Fitting a helical minibinder to a DUF86 protein

A binder to this bacterial DUF86 domain-containing protein faces a mixed surface, where hydrophobic side chains lie among charged and polar ones. It has to cover the greasy patches without crowding them or stranding a charge away from water. All structures and binding effects described here are computed predictions, not laboratory measurements.

The target sequence is MEKDDAIYVEDIVKACQKIIEYTEDFDADDFIGDSLTQDAVLRNFEVIGEAANKLPWKFVKTYPKFPIKDAIAMRNKVIHEYKNVDLDIVWDTVKKDIPRLLLISKKILKDLDSRTK

The starting binder, 65 residues long, is MLSLAERVYAFARLMIQLAAREEGEDGDGDEDDEEFIRRLAHAVLFALAAARRREEEERRRRRRR

The predicted pose of the binder on its target:
């Protein structure tokens, strides 16, 4: 377990917190109509993705590769359908999934801090 | 890429498995969990693809100037 792992998880926690903060008073129509907020949210999803990509490979390999077909299908969708439909999914993710990811990431970060002490 | 998408999906599934263990609930395999994985992976992959397009456009603008 490396100290760098905690840094990446900490980045995920902070990105989730920023996404929630930026959209706290928004509804879906507000988000769809506000390109500045859209860009700020997408930047923080980028941070989440980069952190996830850098986490130790042994964490990733611990779990079966069952989602590989879904990942290929999703990548193909992103290449072909990157307009307004994606904004609806982004908004759903912000409201339904980011709070859950934040709680999980905080838990992991606490576990990592306990082990390094 | 395929390895990036695989990592994002594996990350999302890891998050769900950790959440299920902490709550002590038997919620694995739920449609809500599969939707979480798909939505999170989609949003992350979309953001990464958009970032790459912005970088390519910036490089093209610099060359055209």
């Amino acid at each position: 377990m490396e100290k760098d792992d905690a840094i990446y998880v900490e980045d995920i926690v902070k990105a989730c917190q920023k996404i929630i903060e930026y959209t706290e008073d928004f509804d879906a129509d507000d988000f769809i109509g506000d390109s500045l907020t859209q860009d700020a949210v997408l930047r923080n999803f980028e941070v989440i993705g980069e952190a996830a990509n850098k986490l130790p490979w042994k964490f990733v390999k611990t779990y079966p590769k069952f989602p590989i077909k879904d990942a290929i299908a999703m990548r193909n969708k992103v290449i072909h359908e990157y307009k307004n439909v994606d904004l609806d999914i982004v908004w759903d993710t912000v409201k339904k999934d980011i709070p859950r990811l934040l709680l999980i990431s905080k838990k992991i970060l606490k576990d990592l801090d306990s082990r390094t002490k | 890429m395929l390895s990036l998408a695989e990592r994002v999906y594996a990350f999302a599934r890891l998050m769900i498995q950790l959440a299920a263990r902490e709550e002590g609930e038997d919620g694995d395999g739920d449609e809500d969990d599969e939707e979480f994985i798909r939505r999170l992976a989609h949003a992350v992959l979309f953001a990464l693809a958009a970032a790459r397009r912005r970088e390519e456009e910036e490089r093209r603008r610099r060359r055209r100037r």

The binder meets the target with two helices. Each step edits the best design so far and is compared with it.

Step 1 makes A19L in the binder's first helix, and predicted affinity is essentially unchanged. Alanine already touches target I104, and the longer leucine finds no further partner. The edit is dropped.

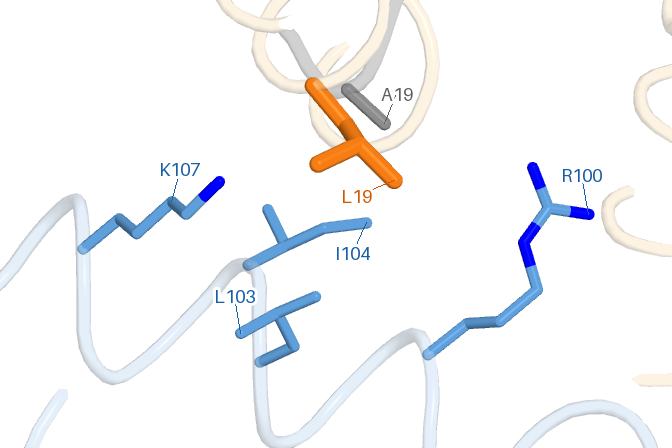
A19L near target R100, L103, I104 and K107, with the old side chain gray, the new one orange and target residues blue. Throughout, dashed lines are the polar contacts of just the one model drawn; some don't hold up in repeat predictions, and the text doesn't count them.

Step 2, M15I in the same helix, leaves predicted affinity about level. Methionine spans target L101, I104 and I108, while the shorter, branched isoleucine misses I108. This hydrophobic patch seems to tolerate either, and methionine stays.

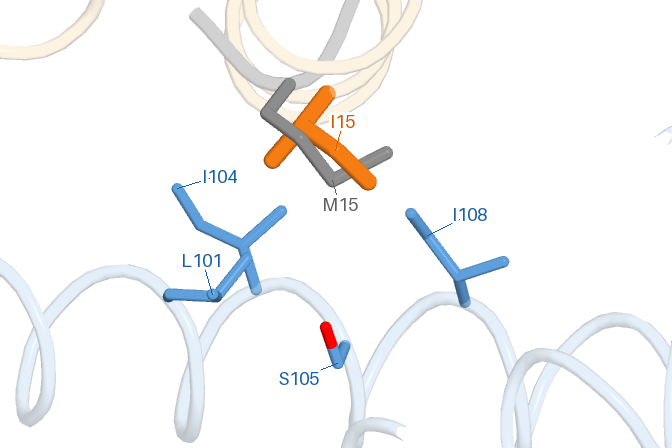
M15I with target L101, I104, S105 and I108.

Step 3 pairs L14R in the first helix with A50Q in the second, and predicted affinity rises. Leucine lay against target F59 and Y63. Arginine rests against F59 and V60 and hydrogen bonds to the F59 backbone, combining a greasy stem with a polar tip. Binder position 50 has no lasting target contact before or after, so arginine is the likelier cause, though the edits are not separated. Both are kept.

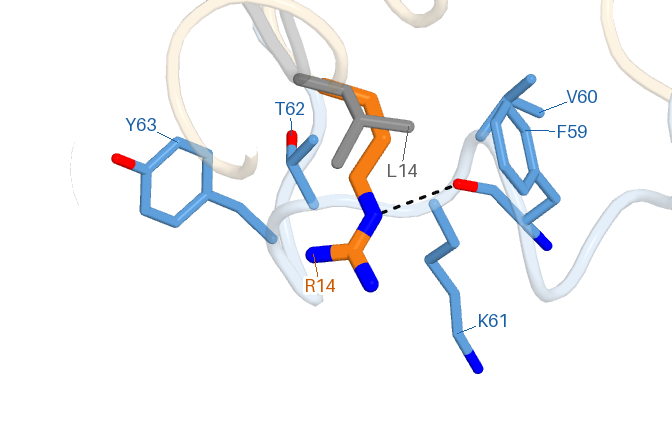
L14R with target F59, V60, K61, T62 and Y63.

Step 4 introduces I16A in the first helix, which is predicted to stabilize the complex. Isoleucine pressed against target R100, which alanine only grazes. Binder A19 now touches R100, and binder E23 forms a salt bridge with it. Removing bulk may let that arginine settle beside an opposite charge. The edit carries forward.

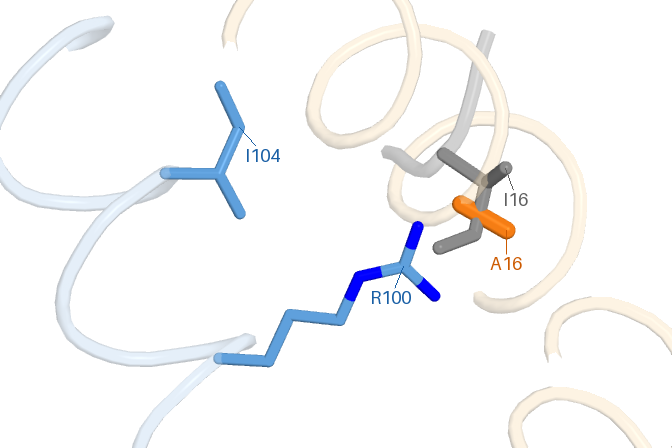
I16A with target R100 and I104.

Step 5 tries A47L in the second helix, and predicted affinity falls sharply. Alanine nestled against target L42, F45 and E46. The leucine variant cannot be placed reliably on the target, so there are no new contacts to read, but overfilling a tight space is a plausible cause. Alanine stays.

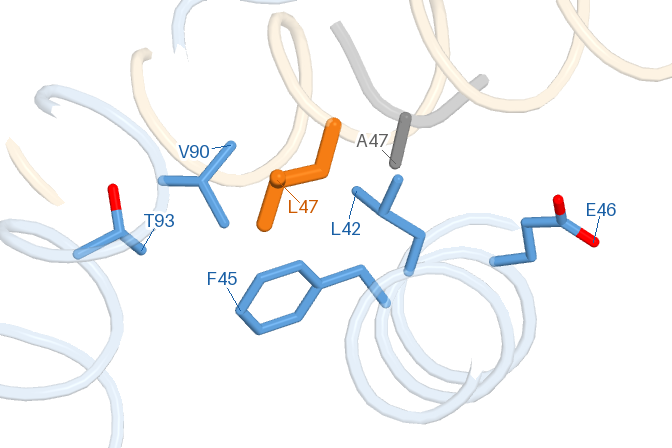
A47L with target L42, F45, E46, V90 and T93.

In step 6, A43V, one turn earlier on that helix, makes little difference to predicted affinity. Valine keeps alanine's contacts with target F45, V90 and T93 and adds I89, while binder R39 loses its backbone hydrogen bond to T93. Gain and loss may cancel, and the edit is set aside.

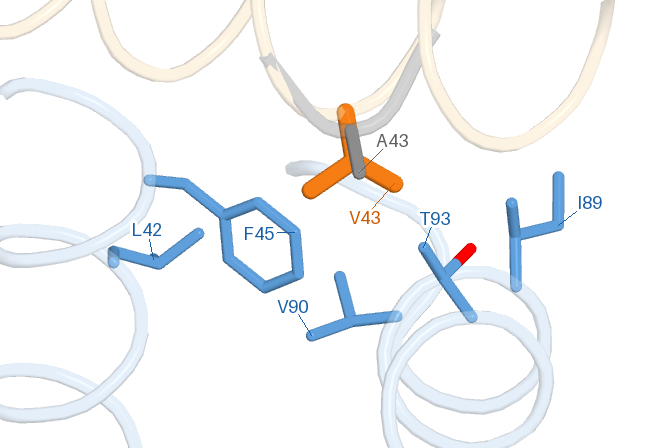
A43V with target L42, F45, I89, V90 and T93.

Step 7, R7A in the first helix, is predicted to destabilize the complex severely. Arginine hydrogen bonded to both the side chain and backbone of target N53. Alanine's methyl group can form neither bond and scarcely reaches that residue. Binder R14 also loses its bond to target F59, suggesting that R7 positions this stretch of helix. Arginine is retained.

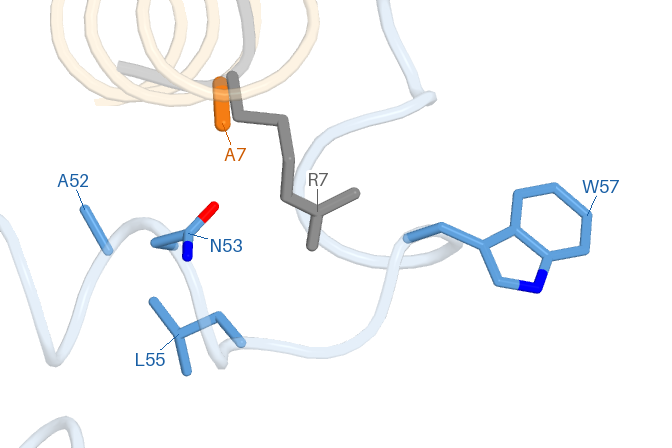
R7A with target A52, N53, L55 and W57.

Step 8 combines R38I, R39W and H42W in the second helix, and predicted affinity drops steeply. Binder R38 touched target M74, R39 had a salt bridge to D97 and a backbone hydrogen bond to T93, and H42 hydrogen bonded to D86. The variant has no trustworthy bound arrangement. Bulky rings and the lost salt bridge are reasonable suspects, but no single edit can be blamed. All are discarded.

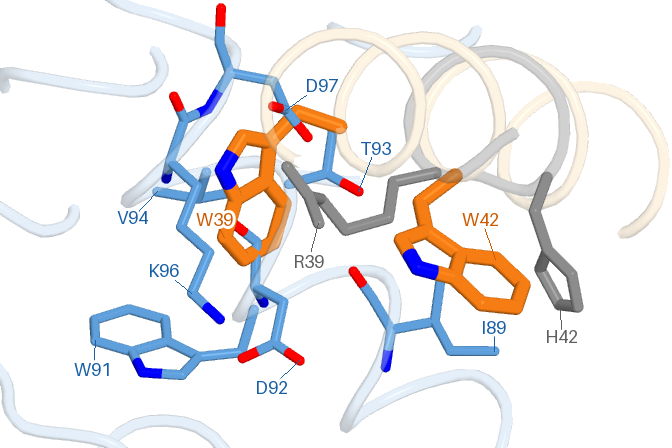
R39W and H42W, with the variant laid onto the earlier design's pose, near target I89, D92, T93, K96 and D97.

Step 9 makes L2P in the loop leading into the first helix, and predicted affinity rises. Proline touches target W57, as leucine did, but binder R7 and A10 now meet that tryptophan too, and binder F11 reaches target I48. Proline's rigid ring suits an aromatic face and may help seat the start of the helix. It is kept.

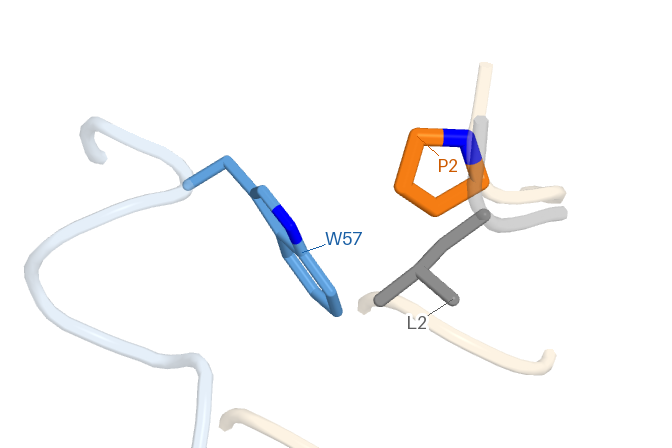
L2P with target W57.

Step 10 brings H42Y, F46R and A47V into the second helix, with no clear change in predicted affinity. Tyrosine hydrogen bonds to target E81 where histidine bonded to D86. Arginine gives up phenylalanine's contacts with target L42, D86 and V90 for a salt bridge to E81 and backbone bonds to K83 and N84. Valine touches target L42 and F45 but loses E46. The new polar contacts bring no net gain, and the set is dropped.

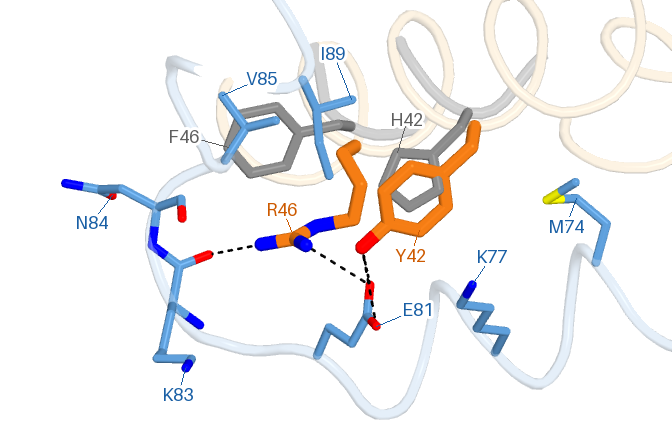
H42Y and F46R with target M74, K77, E81, K83, N84, V85 and I89.

Step 11 takes A47V alone, and predicted affinity falls. Valine meets the same target residues as alanine, L42, F45 and E46, yet binder R7 loses its bond to the side chain of target N53 and F11 leaves I48. As with leucine, extra bulk may disturb the binder's seating, a cost the accompanying edits perhaps offset in step 10. Alanine remains.

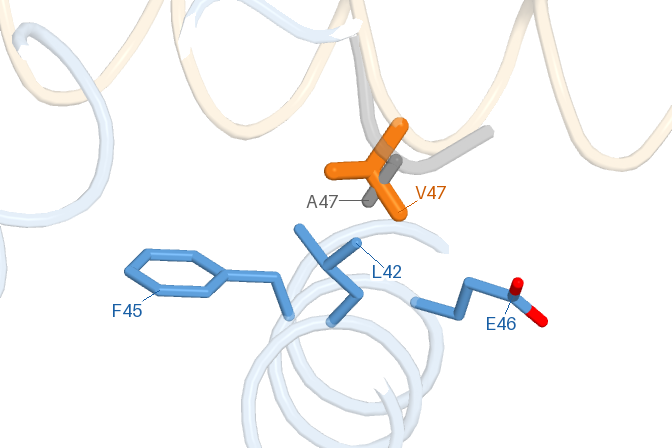
A47V with target L42, F45 and E46.

With I37V, H42Y and V44L in the second helix, step 12 holds predicted affinity roughly steady. Binder position 37 stays clear of the target. Tyrosine adds contacts with target M74 and K77 and hydrogen bonds to E81, while leucine settles against target F45, I48 and G49, which valine only brushed. Binder F11 loses I48, however, so contact may simply be redistributed. None of these edits is kept.

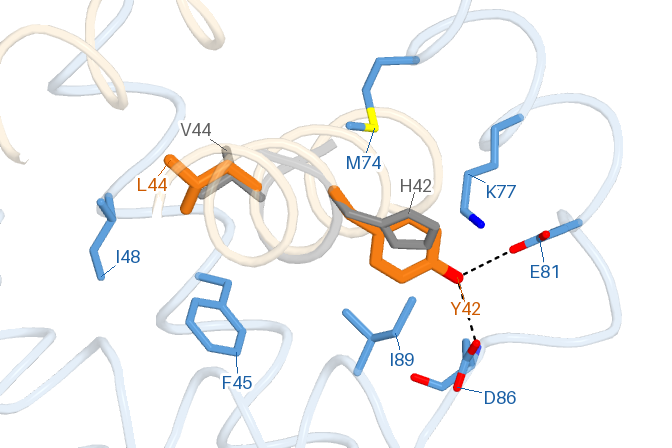
H42Y and V44L with target F45, I48, M74, K77, E81, D86 and I89.

Step 13, A19F in the first helix, is predicted to destabilize the complex. Alanine touched target R100 and I104. Phenylalanine exchanges I104 for L103, and binder E23 loses its salt bridge to R100. Leucine was tolerated here before that bridge formed, so the trouble may lie in a rigid ring crowding the charge pair. Alanine stays.

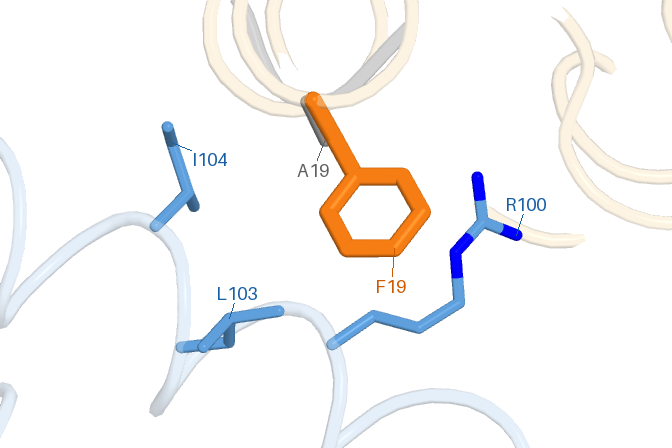
A19F with target R100, L103 and I104.

Step 14 joins G29L, in the loop between the helices, with R38A and A43V in the second helix, and predicted affinity rises. Leucine skims target I68, where glycine had no stable contact. Alanine lies against target M74, which arginine hardly met in the preceding design, and valine again adds target I89. Binder H42 and L45 now touch target Y82. Since A43V alone was neutral earlier, the gain may need the other edits or the combination. All three carry forward.

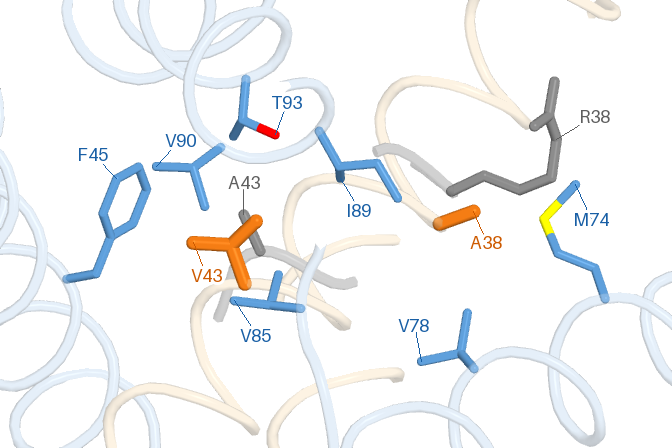
A43V and R38A with target F45, M74, V78, V85, I89, V90 and T93.

Step 15 applies H42Y, F46R and A47V to this updated design, and predicted affinity falls. Tyrosine and arginine again engage target E81, and valine adds target L42. But histidine's contact with target Y82 and backbone bond to N84 are lost, as is phenylalanine's contact with L42. The same edits were neutral before, so they may now displace a better arrangement. They are not kept.

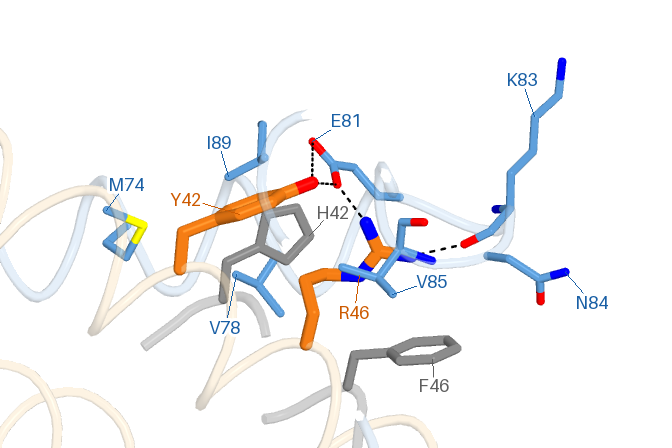
H42Y and F46R with target M74, V78, E81, K83, N84, V85 and I89.

Step 16 makes R13K and R14F in the first helix and is predicted to destabilize the complex greatly. Binder R13 touched target T62, and R14 hydrogen bonded to the backbone of target F59 and K61. Neither replacement keeps a lasting contact. Phenylalanine cannot donate those bonds, a likely contributor, although the lysine may share the blame. Both arginines stay.

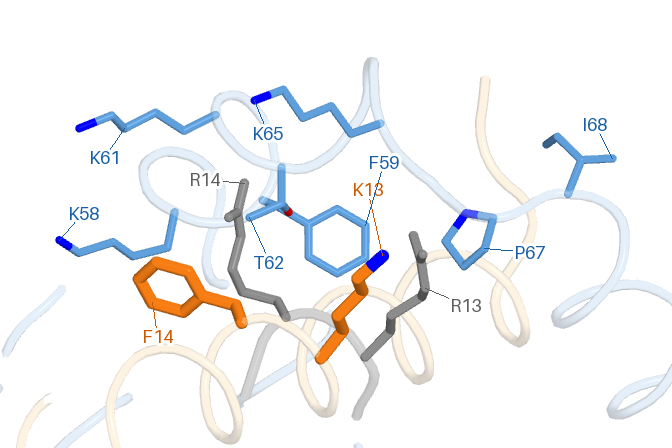
R14F and R13K with target K58, F59, K61, T62, K65, P67 and I68.

The best design overall comes from step 14 and carries L2P, L14R, I16A, G29L, R38A, A43V and A50Q. Its predicted affinity is far above that of the starting binder, and its interface is modelled with confidence.

Its sequence is MPSLAERVYAFARRMAQLAAREEGEDGDLDEDDEEFIARLAHVVLFALAQARRREEEERRRRRRR

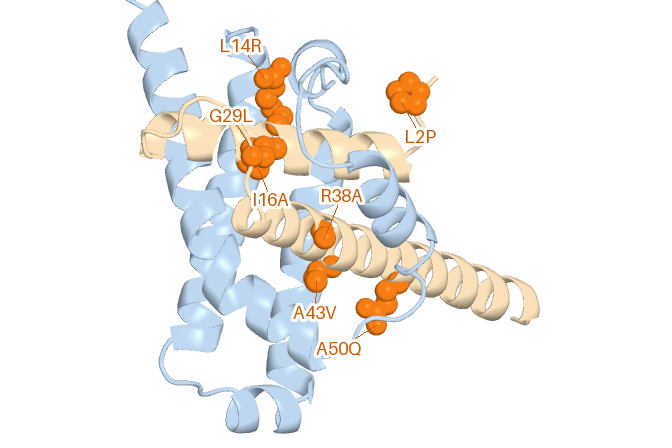
The whole final complex, with the target pale blue, the binder pale orange and side chains that differ from the start shown as orange spheres.

The predictions favor a first helix with arginines at binder positions 7 and 14, hydrogen bonding to target N53 and the backbone around F59, and proline at position 2 against target W57. Hydrophobic binder residues F11, M15 and L18 cover the patch that includes target I48, F59, L101, I104 and I108, although F11 and L18 are never varied. Alanines at binder positions 16 and 19 appear to leave room for binder E23 to pair with target R100.

On the second helix, the predictions favor alanine at binder position 47 against target F45 and E46, with alanine or valine at 43. Binder H42 and F46 fit along the target loop from E81 to V85, and binder R39 and R54 pair with target D97 and E46, though none of these is tested alone. The changes to avoid are removing the hydrogen bond donors at 7 and 14, enlarging 47, placing an aromatic ring at 19, and installing tryptophans at 39 and 42 together with isoleucine at 38.